# Tuning a minibinder against an Aquimarina DUF4348 protein

The target is a DUF4348 domain-containing protein from Aquimarina, possibly a single domain of it.

Target sequence: MKPAFIILVFLISSCQSGNTDLLEKNTYQIVSLLIDEFGTSLKFDHPQGEKKADLDTNSNPTIGINKVLKFTRERLNLSNKKEEKSYLKLLETFNTFREDINLDLKKIKVKEGYNLIFIDTTKTKQEQYNKYDRQLYLSRISFDKNYKKALTTISIKNGGYYLCLLNNIKGNWEIEKSEMLYIY

Starting minibinder: SRERRRLLRKLRREYREIMRDNPDLSFKVRRQILDMYLFMVSVIKYPGSVSDDYLARAIDEYIYLMREVAA

The predicted pose of the binder on its target:
Amino acid sequence: MKPAFIILVFLISSCQSGNTDLLEKNTYQIVSLLIDEFGTSLKFDHPQGEKKADLDTNSNPTIGINKVLKFTRERLNLSNKKEEKSYLKLLETFNTFREDINLDLKKIKVKEGYNLIFIDTTKTKQEQYNKYDRQLYLSRISFDKNYKKALTTISIKNGGYYLCLLNNIKGNWEIEKSEMLYIY
Amino acid sequence: SRERRRLLRKLRREYREIMRDNPDLSFKVRRQILDMYLFMVSVIKYPGSVSDDYLARAIDEYIYLMREVAA
């Protein structure tokens, strides 16, 4: 009887861990993708000598990110007819979040050679400008039940506020559409 | 559009002036200002639903922000 009881307890723990691992895995894949996509504009193709001269350095950009995925107090609305049904449900979920989620830097795996650190909100504007090449503010991520579609927002300090619609193609998340809702 | 080309020329001129007038900036601050400039170039080229009037006002404020970073 003890071996059967031990097996049952182990199976219950595995199921709970599996569901938590899946949510966490998809969350950090999207977090990493967003940082890669929004981390810098330095990779944009411009035929200007300034870009080459200003990039002639041995250091990678330092990207500050917020410590948490923030929930949004104000409701977001979409008016796109074609995408309304699948993303309307995701938007409803996004708008119901009332708790922030802590981030773990060690779980973020960016493809770009960024130095990632948390934003220190106790510093002055000028201290922050000298510490970070860019500051990103990430939000909670709403998923459908099958982890095929997701919706979130991201803000670039002194930049844009973006709504991101994402889809999962064979285990690989990509940004299906990003829309800048406003500047700074 | 003609307005967007004008805005791009204005932004480029102001960026070059900021960098010329501040030769002693650290590489990190210079790289941040370049990043800000290239971001706004991308916004001018691909503004989405942002109107030209809104974009023009945003660029004036953005030039001020680049100068603040350089200060």

All structures and outcomes here come from comparing computer predictions, not from measurements.

## The central helix and its surroundings

The first trial, R31A in the binder's second, central helix, is predicted to weaken binding. Arginine lies against target L42 and L55, hydrogen-bonds to S59 and forms a salt bridge with D133. Alanine only grazes L55, the binder shifts, and its D35 loses hydrogen bonds to target T40 and S41. The starting design remains the incumbent, the best so far.

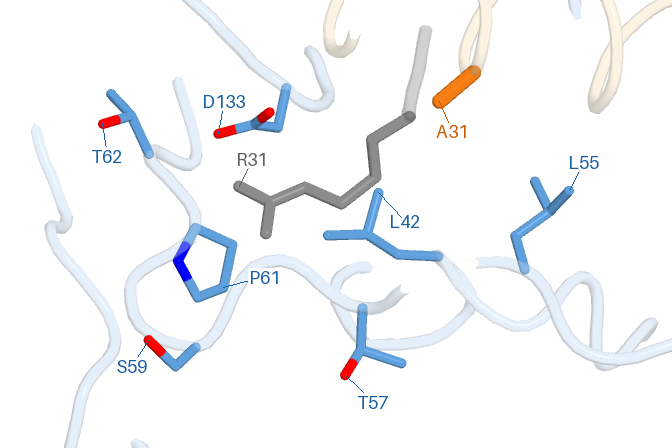
R31A near target L42, L55, S59 and D133, with the old side chain gray, the new one orange and target residues blue. Only one of the repeated predictions is pictured each time, with dashes for its possible hydrogen bonds; the text counts only contacts that most of the models share.

R16Q, in the first helix, scores about level with the incumbent and is not kept. Arginine only brushes target E50 in this model, and glutamine finds no lasting partner, so there seems little to lose.

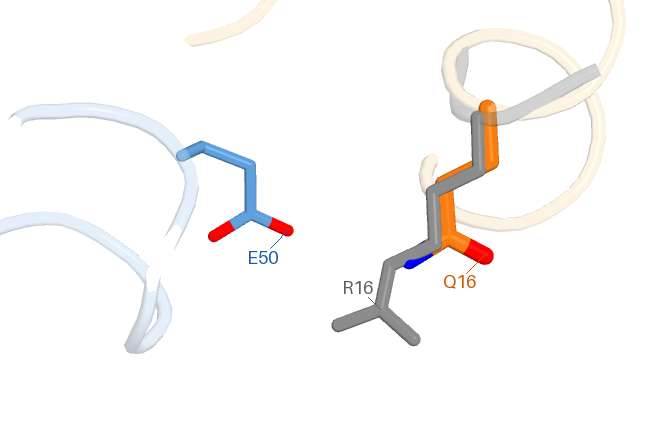
R16Q beside target E50.

Back on the central helix, D35W scores below the incumbent. Aspartate hydrogen-bonds to target T40 and the S41 backbone and pairs with the positive R134. Tryptophan spreads across target L42, F44, R134, I156 and G159, but its added surface apparently cannot replace those polar bonds.

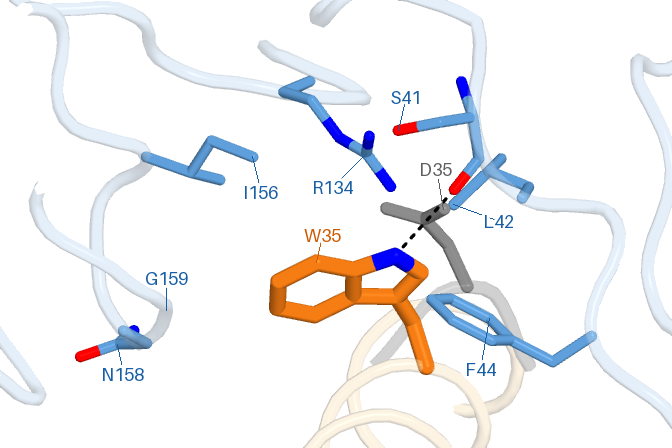
D35W among target S41, L42, F44 and R134.

S26N, in the loop before the central helix, weakens predicted binding. Asparagine turns serine's faint contact with target N130 into a hydrogen bond. Farther away, binder Y54 loses its bond to the target's I183 backbone and binder L65 leaves target N158. The local contacts do not explain the decline.

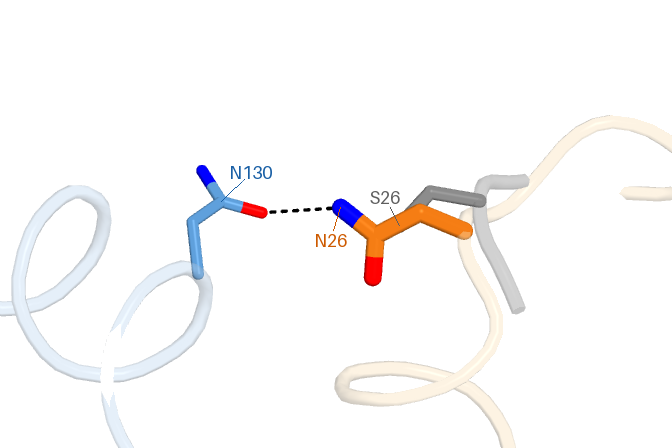
S26N beside target N130.

With L38P, in the central helix, the design scores far below the incumbent. Leucine nestles against target S41, L42 and H46, whereas the proline variant cannot be placed reliably on the target. Proline lacks the backbone hydrogen a helix needs, so it may distort the helix as well as remove the packing.

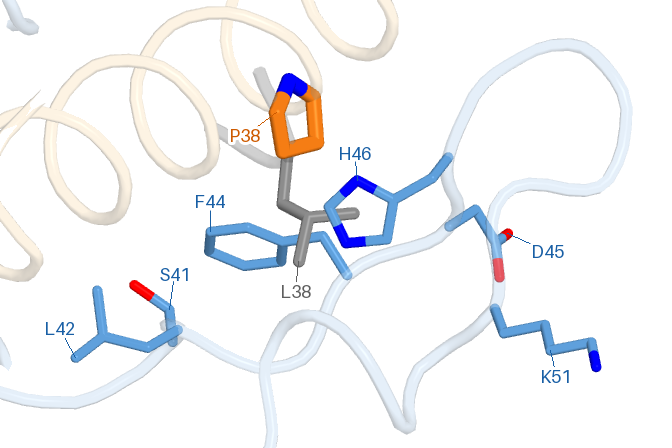
L38P near target S41, L42 and H46.

The next trial, R31K, is expected to weaken binding. Lysine keeps the positive charge and the contact with target L55, but not the links to L42, S59 or D133. Charge alone seems insufficient: arginine's longer reach and forked tip probably let it serve several partners at once.

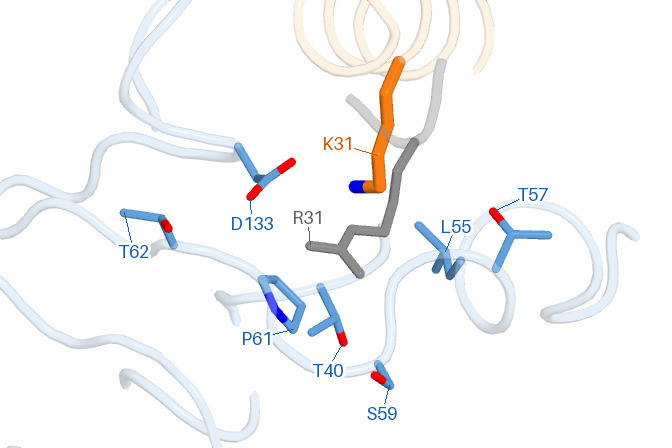
R31K near target L55, S59 and D133.

V43L, toward the end of the central helix, causes a large drop in predicted binding. Valine rests on target M180, while leucine yields no dependable arrangement of the complex. Both are hydrophobic, so a tight limit on size or shape is plausible, though unconfirmed.

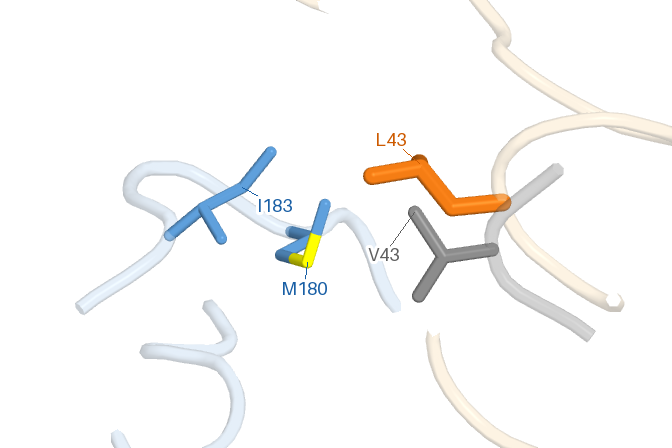
V43L near target M180 and I183.

On the same helix, L34Q scores below the incumbent. Leucine forms a hydrophobic cluster with target L42 and L55. Glutamine merely skims target D54 and L55, and binder R31 loses its bonds to target S59. A polar amide likely suits this oily patch poorly.

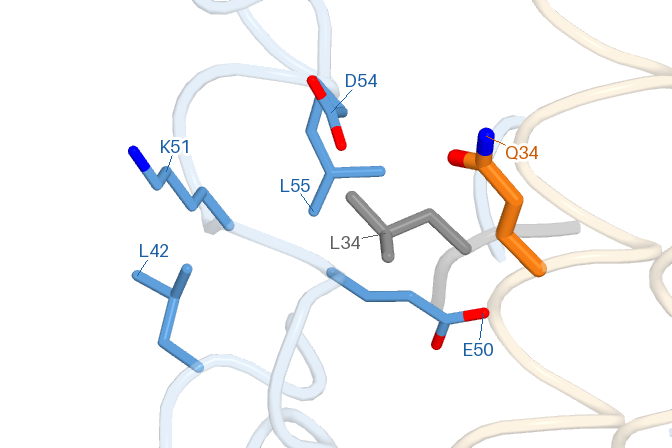
L34Q near target L42, D54 and L55.

## The loop by the target's terminal strand, and the adjoining helix

V50F, in the loop after the central helix, is predicted to strengthen binding. Valine scarcely reaches target M180, but phenylalanine lies along M180, L181, Y182 and I183. The ring appears to cover a largely hydrophobic stretch of strand that valine is too short to use. Binder F39 also gains contact with target M180, and this design becomes the incumbent.

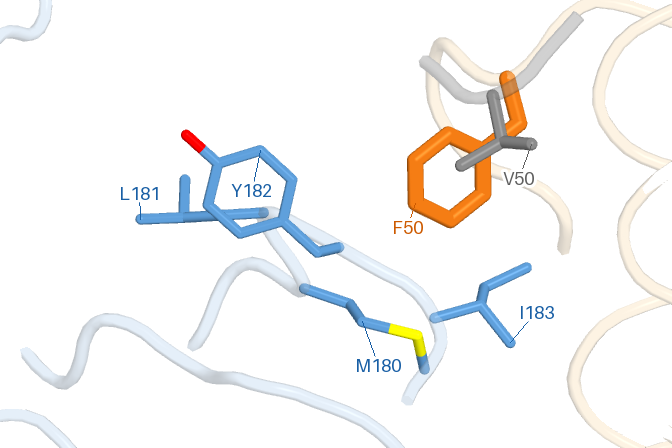
V50F alongside target M180, L181, Y182 and I183.

M36N, in the central helix, scores below the new incumbent. Methionine leans on target N158, while asparagine makes no consistent contact, and binder Y62 also stops packing there. Even beside a polar target residue, reach may matter more than polarity.

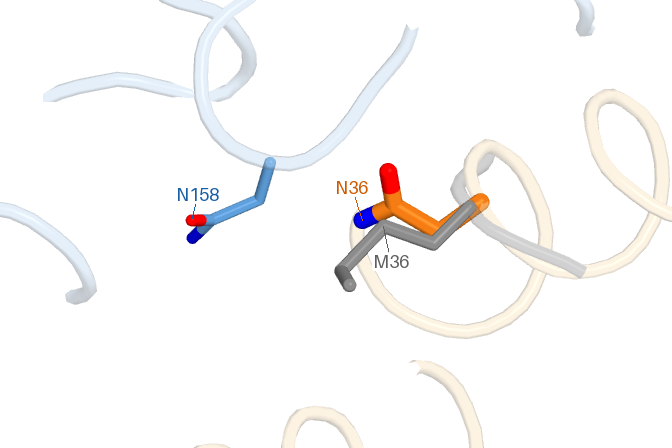
M36N beside target N158.

At the start of that helix, F27E leaves predicted binding essentially unchanged and is set aside. The ring touches target D56, whereas glutamate has no stable partner. Other contacts come and go, and the ring seems dispensable.

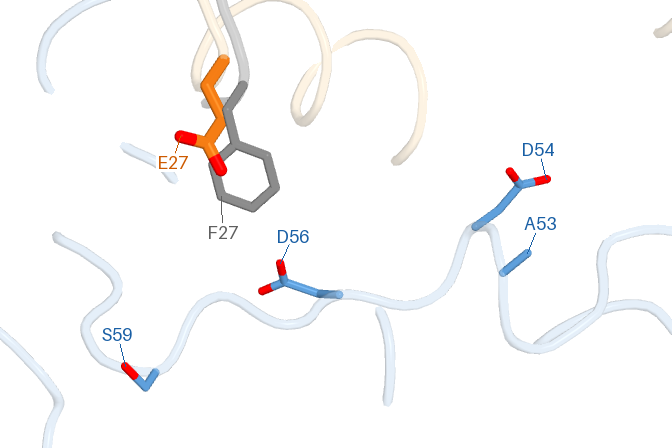
F27E near target D54, D56 and S59.

R31H is predicted to weaken binding. Histidine touches and hydrogen-bonds to target D133, but gives up arginine's salt bridge and its contacts with target L42 and S59. Binder D35 loses its bond to target T40, as it does with alanine and lysine, suggesting that arginine also helps seat its neighbors.

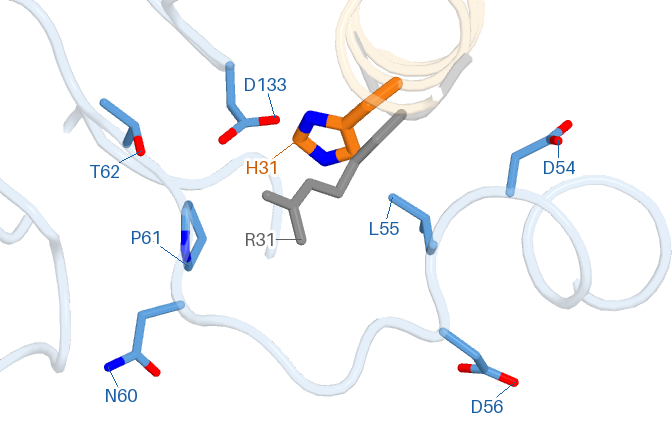
R31H near target L55, N60 and D133.

## The third helix and the target's polar surface

A71V, at the binder's C-terminus, scores on a par with the incumbent and is not carried forward. Alanine's backbone hydrogen bond to target Q126 gives way to a glancing contact, so that bond probably contributes little.

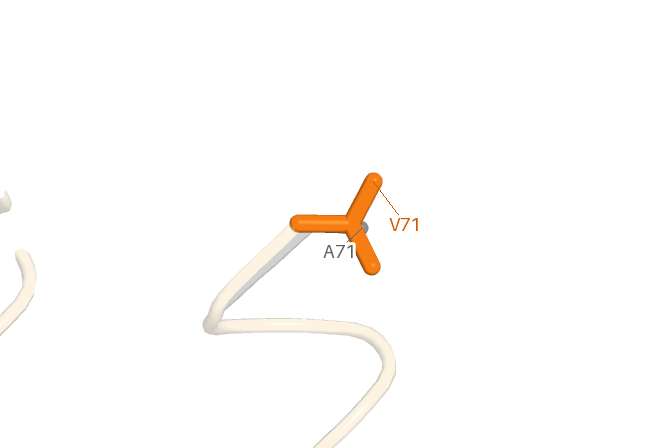
A71V, with no target residue near enough to draw.

In the third helix, E68R sharply weakens predicted binding. Glutamate forms a salt bridge with target K125 and a hydrogen bond with Y129. Arginine loses these and puts a positive charge beside K125, which likely repels it. Binder Q32 also loses its bonds to the target backbone at Y129 and Y132.

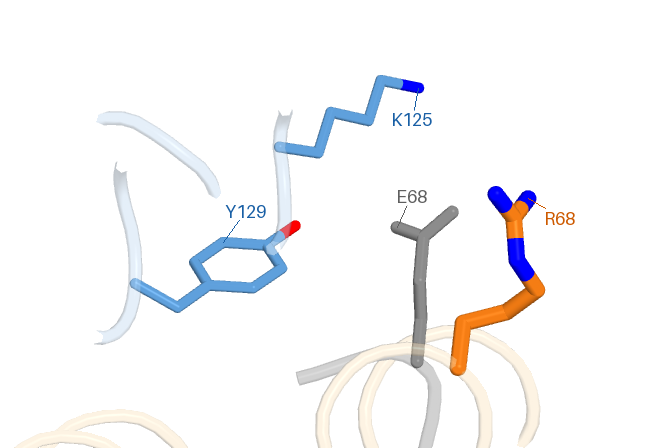
E68R near target K125 and Y129.

K28R, early in the central helix, scores above the incumbent and is kept alongside V50F. Lysine already hydrogen-bonds to target T62, touches N130 and K131, and pairs with D133. Arginine preserves all this, adds a bond to the N130 backbone and settles against Y132 and D133. Its broad, flat tip seems to make fuller use of this polar site.

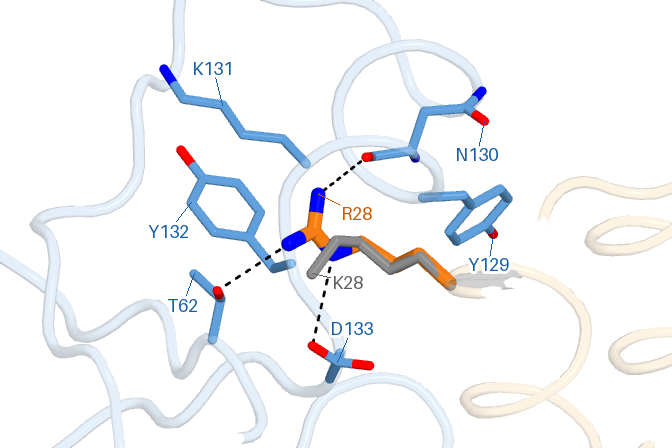
K28R among target T62, N130, K131, Y132 and D133.

Y62H, in the third helix, strengthens predicted binding and joins the incumbent. Histidine retains tyrosine's hydrogen bond to the target's N158 backbone but not its packing on that residue, while binder E68 gains packing against target Y129. A smaller ring might let the helix sit better, but the contacts offer no clear explanation.

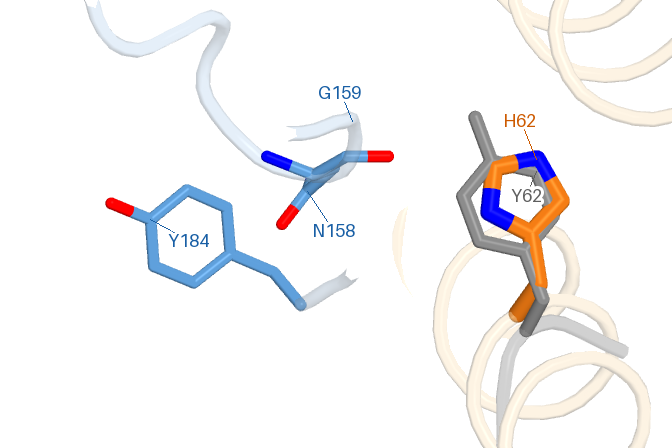
Y62H near target N158, G159 and Y184.

## The whole interface

The best design combines K28R, V50F and Y62H. It scores far above the start, and its interface is predicted with confidence.

Final sequence: SRERRRLLRKLRREYREIMRDNPDLSFRVRRQILDMYLFMVSVIKYPGSFSDDYLARAIDEHIYLMREVAA

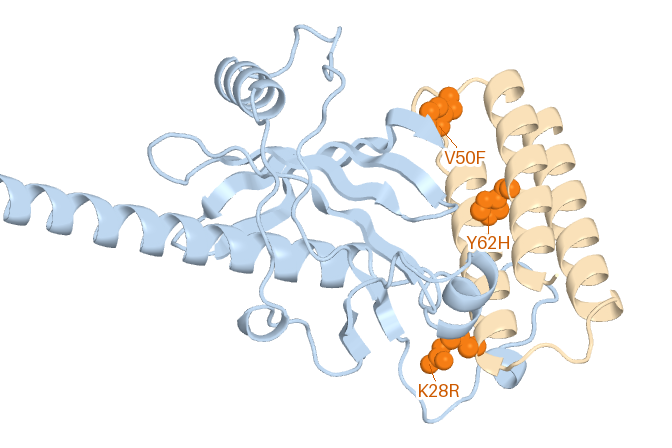
The final complex, with the target pale blue, the binder pale orange and the mutated side chains as orange spheres.

The predictions favor a central helix with precisely placed polar groups: arginines at binder positions 28 and 31 around target D133, and aspartate at 35 facing target R134. Beside them, they favor hydrophobic side chains, with leucines at 34 and 38 against target L42, methionine at 36 reaching target N158, and a compact valine at 43 on target M180.

Outside that helix, the models prefer phenylalanine at binder position 50 along the target's terminal strand, histidine over tyrosine at 62, and glutamate at 68 opposite target K125. Binder positions 16, 27 and 71 tolerate the substitutions tried.

The changes to avoid most are proline at 38, the larger leucine at 43 and a positive charge at 68. Predicted binding also suffers from asparagine at 26, shorter stand-ins for R31, polar amides at 34 or 36, and a bulky ring in place of D35.